Binder variants against a Tsukamurella carboxymuconolactone decarboxylase-like protein

The surface this binder covers is a largely helical, hydrophobic stretch bordered by arginines. It belongs to a carboxymuconolactone decarboxylase-like domain-containing protein from Tsukamurella. The 66-residue minibinder lays its third helix along the hydrophobic part, while the following loop and fourth helix meet the arginines. All structures and binding effects here are computed, not measured in a laboratory.

Target sequence: MTPRVTPGGLRQLGPINYAIARIGAKAIRADDMHLFSTLGRTKRLFVGWLGYSGMLMPFGALKRSESETVIVRVAYLRGSDYELGHHRRIGARAGLTEAQFERIFDGSGWDERSAALLDVVTELVDEKAVTDESWARLAAFYDERRLVEIVMLATNYDGLATAIDVLGIQPEKP

Starting binder, the first running best: MTSPDLFRAVLHEPDRTYRELGIDPGEVTDRQRRKFWAYVTIVVLMYAELTDEEDAELIRELRRAQ

In silico complex, binder last:
Amino acid sequence: MTPRVTPGGLRQLGPINYAIARIGAKAIRADDMHLFSTLGRTKRLFVGWLGYSGMLMPFGALKRSESETVIVRVAYLRGSDYELGHHRRIGARAGLTEAQFERIFDGSGWDERSAALLDVVTELVDEKAVTDESWARLAAFYDERRLVEIVMLATNYDGLATAIDVLGIQPEKP
Amino acid sequence: MTSPDLFRAVLHEPDRTYRELGIDPGEVTDRQRRKFWAYVTIVVLMYAELTDEEDAELIRELRRAQ
Repeated sequence: MTPRVTPGGLRQLGPINYAIARIGAKAIRADDMHLFSTLGRTKRLFVGWLGYSGMLMPFGALKRSESETVIVRVAYLRGSDYELGHHRRIGARAGLTEAQFERIFDGSGWDERSAALLDVVTELVDEKAVTDESWARLAAFYDERRLVEIVMLATNYDGLATAIDVLGIQPEKP
Repeated sequence: MTSPDLFRAVLHEPDRTYRELGIDPGEVTDRQRRKFWAYVTIVVLMYAELTDEEDAELIRELRRAQ
């Protein structure tokens, strides 16, 4: 499927966003990073979005393996091949095993904490609401700062999956 | 180049990074340098294939450089 909005080059992105997209491409070992070269068309708006996303991960309170659990669950629920393609690799390096990915995909988790986390993410994505029971289970494992960050992270990636789909942003070649 | 190698190159050798992107370091303003440094280190860390230990170490390196 061709994208509805084509990835931009230097002229469309401007020098700052172009540099960001080119470094992103290097980080994922590709010739382009389509997410950045598409969203970068919005100039300063992209910079703001990137700053927000960076404060969630890596500069948030969650460990990389925890944040990747959330992101991969959201990506799976949304059927976002783009996000799965990147975050499966990132999660694996952060210590998620193939067995743990299967527990993310079926939503069951591998311990009480991961099960509670996945339940909240699932409800958030599917229902746009979280039951008091699921919330209480998650709150047994995380302080208020981390609880707020989990919600912000999940909603950020849920919305991003929608944007990726609507804009037709294509995966970079393997 | 590994994700830590890319991060350290961006953090500690920004002029080389500029040249690799086709940017003349002599034509980069101080404001552009601060934006470049800030956002490209975020980008590398966001998409880096890092263990939790590597992640923590690179964040400590970033804070020491600030």

Does V43→T, in helix 3, reduce the binder's hold on the target?

Result: No, the predicted hold becomes firmer. Valine rests against target I23, F36 and L50, whereas the similarly sized but more polar threonine keeps only F36. Binder I23 also picks up target Y18, though these contacts do not clearly explain the gain. The mutation is carried forward.

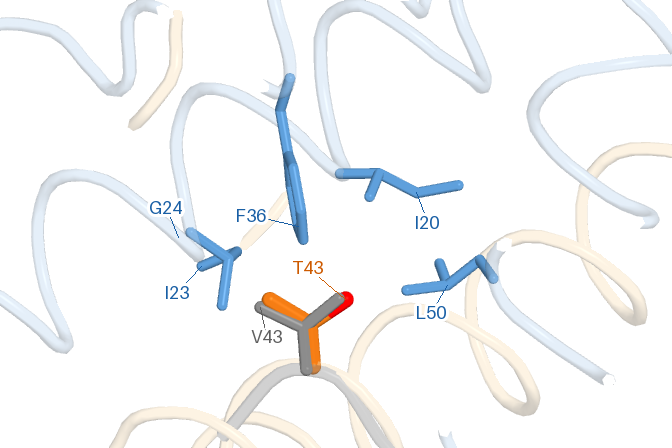
V43→T beside target I23, F36 and L50, with the old side chain gray, the new one orange and target residues blue. Each close-up shows one of several predicted models, with close polar atoms joined by dashes; some don't hold up in repeat predictions, and the text doesn't count them.

Does the Y39→V variant hold on more tightly?

Result: Seemingly not; its modelled grip loosens. The helix 3 tyrosine lies against target I20, V47 and L50, and valine loses V47, probably because it is too short to span the patch. Y39 stays.

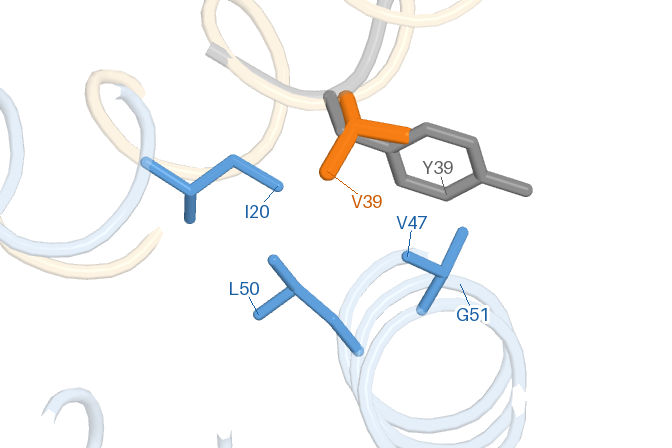
Y39→V with target I20, V47, L50 and G51.

If we introduce D52→G, should we expect the binder to improve?

Result: No, expect a steep decline. The aspartate only grazes target K63, R64, S65 and A94, yet the variant cannot be placed reliably on the target. Glycine may make the start of helix 4 too flexible. D52 is retained.

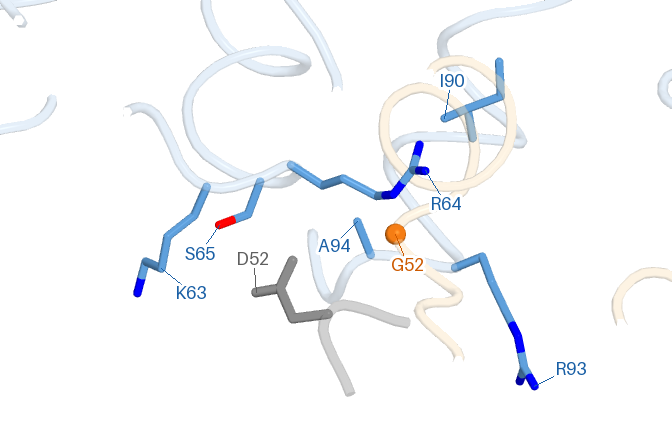
D52→G laid onto the earlier design's pose, near target K63, R64, S65 and A94.

Do I23→Y and E49→N together improve recognition of the target?

Result: No, predicted recognition is far worse. In the running best, binder I23 touches target Y18 and A19, and binder E49 forms salt bridges with target R29 and R89. With both loop residues changed, no dependable binding arrangement emerges. Added bulk, lost charge or both could be responsible, and neither mutation is kept.

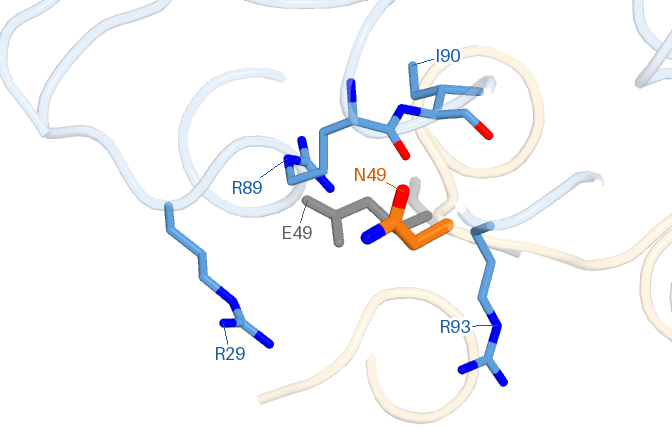
E49→N with target R29, R89 and R93.

Does Y39→H weaken the binder's hold?

Result: Yes, the computed hold is reduced. Histidine still meets target I20, V47 and L50, and even adds a hydrogen bond to the V47 backbone. Together with the valine result, this suggests that the patch prefers tyrosine's larger, more hydrophobic ring. Y39 again stays.

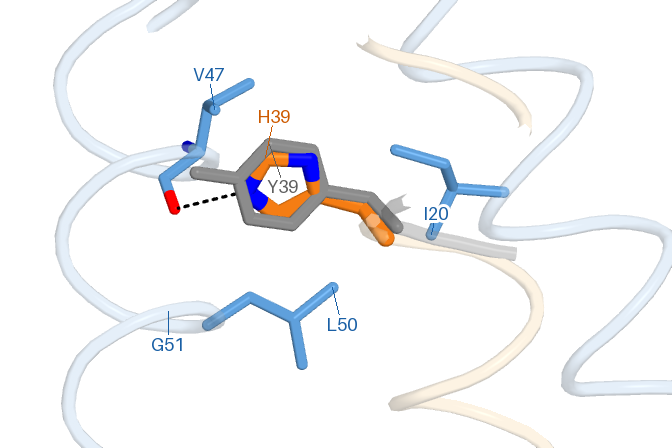
Y39→H with target I20, V47, L50 and G51.

Does the D55→S variant grip the target more tightly?

Result: Seemingly yes, by prediction. This helix 4 position gives up a salt bridge with target R64, but the backbone at binder A48 and L50 gains hydrogen bonds to that arginine. The smaller serine may let R64 settle against the loop. S55 joins the running best.

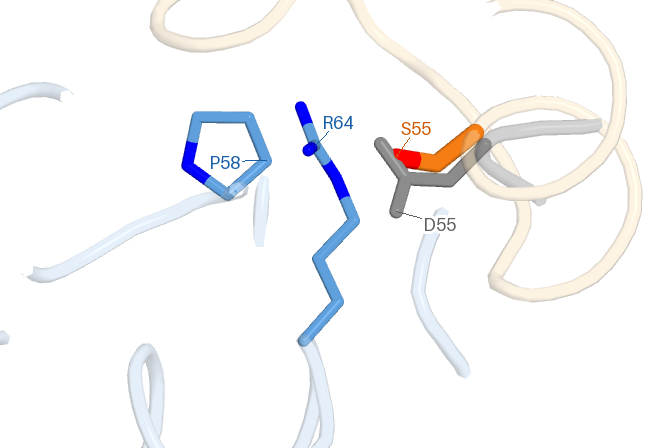
D55→S with target P58 and R64.

Should we expect an improvement from the loop mutations E49→D and T51→D?

Result: No, expect a decline. Binder position 49 trades salt bridges with target R29 and R89 for one with R93, while position 51 stays against R93. The loop also loses its backbone hydrogen bonds to target R64, a plausible cost that cannot be assigned to either mutation alone. Both are dropped.

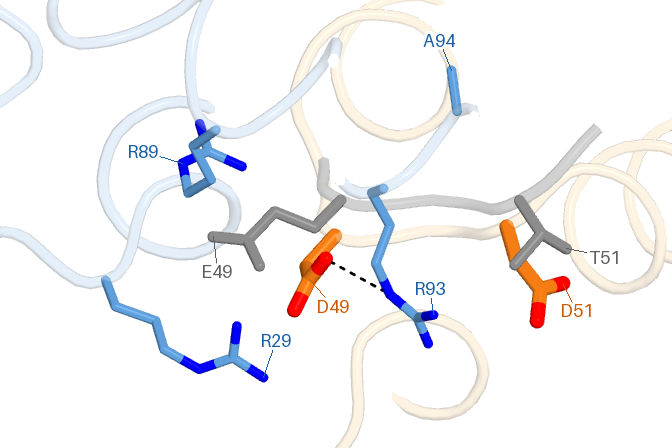
E49→D and T51→D with target R29, R89 and R93.

Does M46→W, in helix 3, confer better recognition?

Result: No, modelled recognition worsens. Methionine fits against target L50, S53 and G54. Tryptophan loses G54, reaches target F36, W49 and M57, and adds hydrogen bonds to R64 and Y157. However, binder I59 leaves target P58, so the bulky ring may disturb nearby packing. M46 remains.

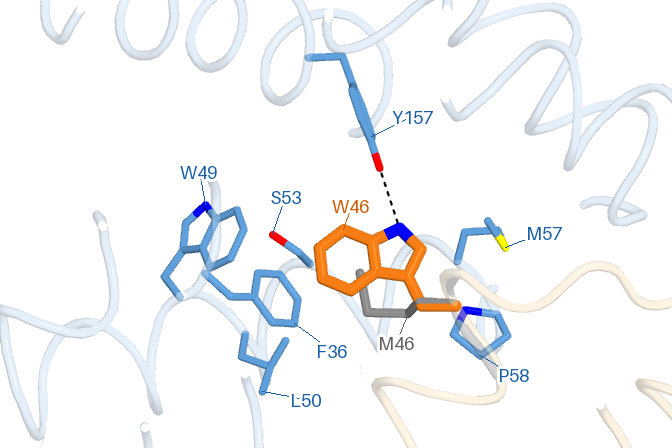
M46→W among target F36, W49, L50, S53, M57 and Y157.

Does E54→F reduce how well the binder holds on?

Result: Yes, the predicted hold is greatly reduced. The helix 4 glutamate pairs with target R93, and the variant has no convincing placement. Phenylalanine cannot form that salt bridge, which may explain the drop. E54 is kept.

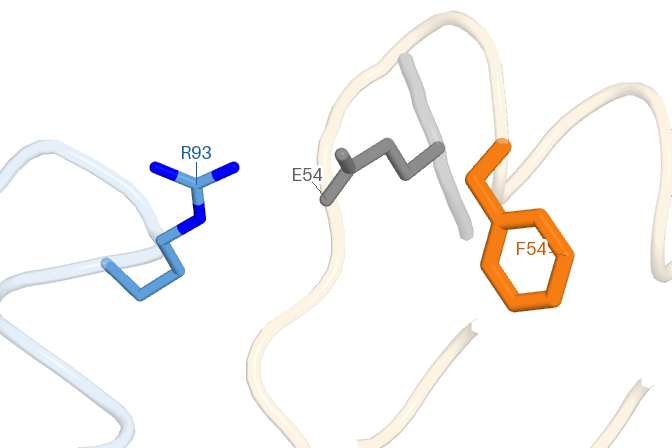
E54→F laid onto the earlier design's pose, beside target R93.

Does the variant with Y18→L and I42→L hold on more tightly?

Result: Seemingly yes; its computed grip tightens. In helix 3, I42 touches only target F59, while leucine also reaches target L50 and G54. In helix 2, position 18 goes from no steady contact to brushing target A19. The extra packing may help, but the two effects cannot be separated. Both mutations are carried forward.

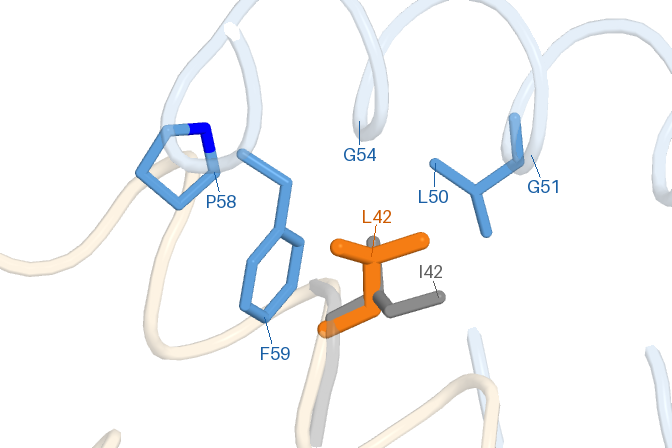
I42→L with target L50, G54 and F59.

If we introduce M46→N and Y47→F in helix 3, should the binder improve?

Result: No, a decline is expected. Asparagine hydrogen-bonds to the backbone of target G54 and touches P58, but gives up target L50 and S53. Phenylalanine keeps tyrosine's contacts with target M33 and F36. Lost packing at position 46 is a possible cause, though the missing hydroxyl could also matter. Neither is adopted.

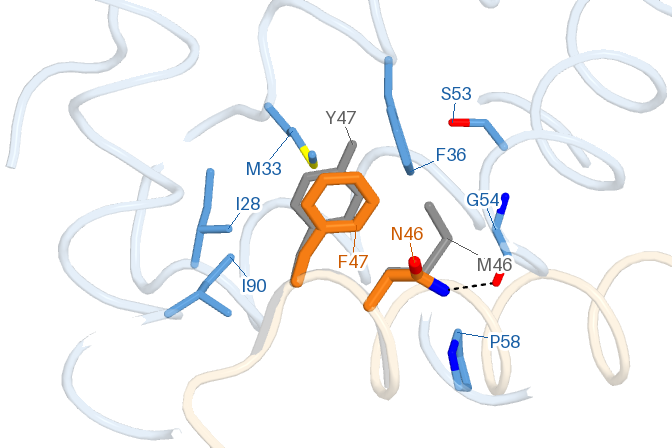
M46→N and Y47→F with target M33, F36, S53, G54 and P58.

Does E49→D alone improve recognition?

Result: No; predicted recognition is about the same. The shorter acid keeps the salt bridge with target R89 and adds one with R29. This hints that the earlier paired decline involves T51→D, although the surrounding design now differs. E49 stays.

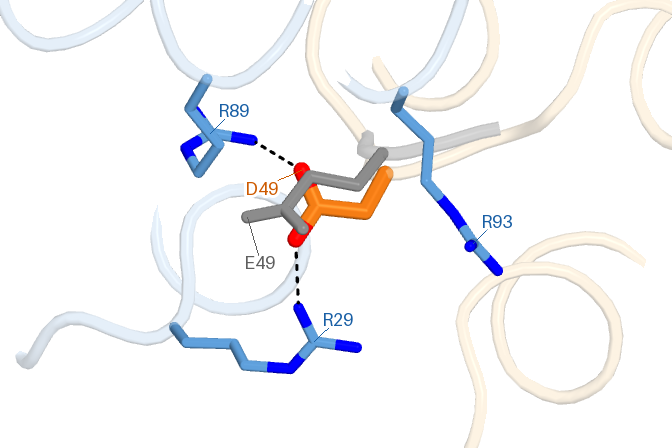
E49→D with target R29, R89 and R93.

Do L21→R and E54→Q loosen the binder's hold?

Result: Yes, the modelled hold is far weaker. L21 in helix 2 lies against target A19, R22 and I23, and binder E54 pairs with target R93. The variant yields no trustworthy complex. The new arginine might be repelled by target R22, and glutamine lacks the charge for a salt bridge, so either could contribute. Both are discarded.

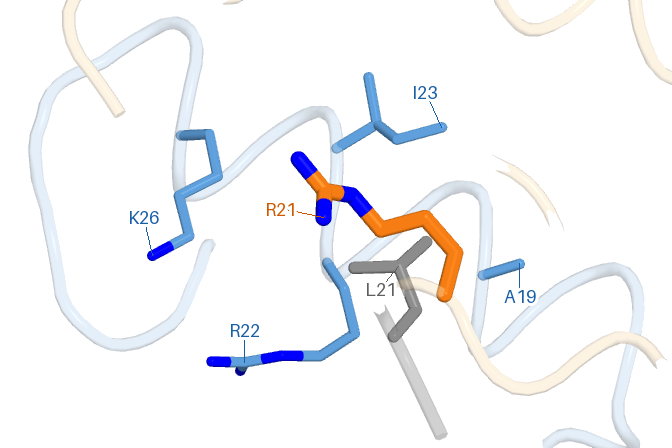
L21→R with target A19, R22, I23 and K26.

Does the variant with V40→G and L42→I grip more tightly?

Result: Seemingly yes; a tighter grip is predicted. Glycine nearly abandons valine's contacts with target I20 and I23, and the restored isoleucine touches only target F59. Meanwhile, binder V10 and F36 gain target I23, and binder Y39 gains target G51. Helix 3 may seat differently with less bulk, but neither mutation is tested alone. Both enter the running best.

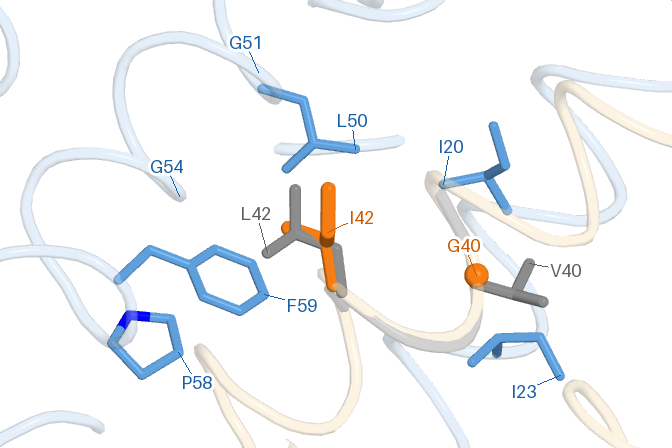
V40→G and L42→I with target I20, I23, L50, G54 and F59.

Should we expect D52→W to improve the binder?

Result: No, expect no meaningful change. Tryptophan covers target K63, R64, S65 and A94, a surface aspartate hardly reaches, and hydrogen-bonds to the A94 backbone. The binder loop loses its backbone bonds to target R64, perhaps cancelling the benefit. D52 remains.

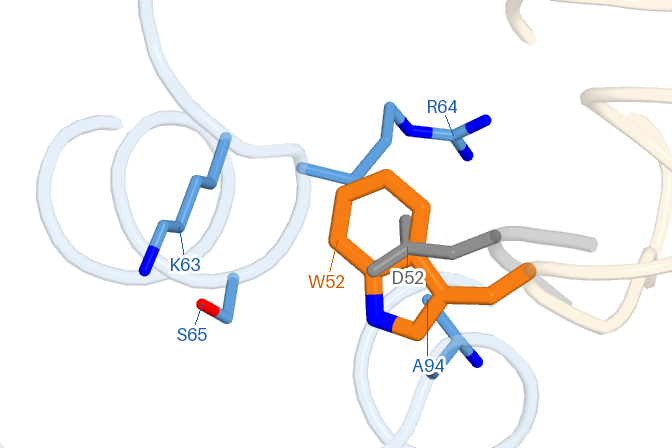
D52→W with target K63, R64, S65 and A94.

Does T43→V confer improved recognition?

Result: No; computed recognition is essentially unaffected. Valine keeps target I23 and F36 and adds L50, while binder Y39 loses target G51. Threonine's earlier advantage apparently depends on its surroundings. The running best keeps T43.

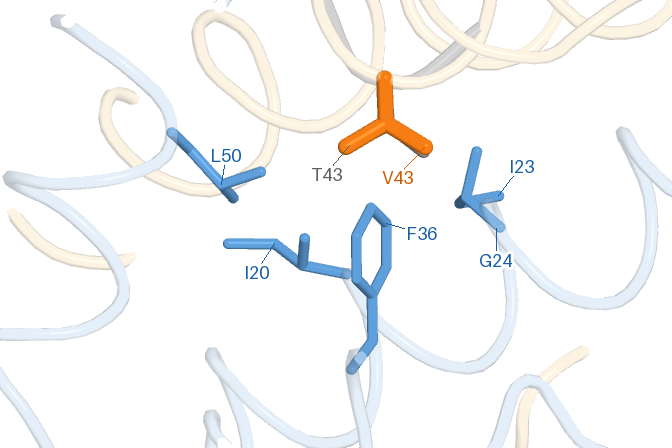
T43→V with target I23, F36 and L50.

Does L6→V, in helix 1, reduce the binder's hold?

Result: No, the predicted hold is much the same. Valine loses target A27 but still meets target I23 and K26, which seems to suffice. L6 stays.

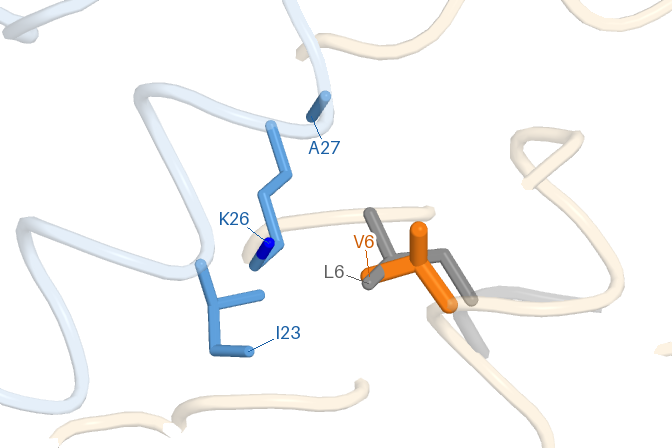
L6→V with target I23, K26 and A27.

The best design overall carries Y18→L, V40→G, V43→T and D55→S, and is predicted to bind far better than the start.

Final sequence: MTSPDLFRAVLHEPDRTLRELGIDPGEVTDRQRRKFWAYGTITVLMYAELTDEESAELIRELRRAQ

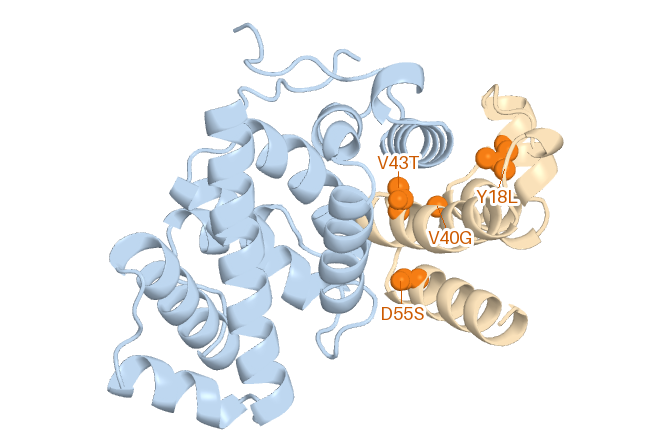
The final complex, with the target pale blue, the binder pale orange and side chains that differ from the start as orange spheres.

The predictions favor a mostly hydrophobic helix 3, with binder Y39 spread over target I20, V47 and L50, flexible binder M46 against target L50, S53 and G54, and binder Y47 against target M33 and F36. Threonine or valine suits position 43, and glycine at 40 does well alongside isoleucine at 42. On the flanks, binder L21 covers target A19 and I23, while binder L45, I59 and L62 gather around target F59.

Along the arginine border, the predictions favor an acid at binder position 49 for target R89, glutamate at 54 for target R93, and a small serine at 55, with the loop backbone bonded to target R64. They argue against smaller residues at 39, tryptophan at 46, glycine at 52 and loss of the charge at 54. Arginine at 21, tyrosine at 23, asparagine at 46 or 49, phenylalanine at 47 and aspartate at 51 are suspect only as members of paired mutations. Added contacts alone do not guarantee better predicted binding.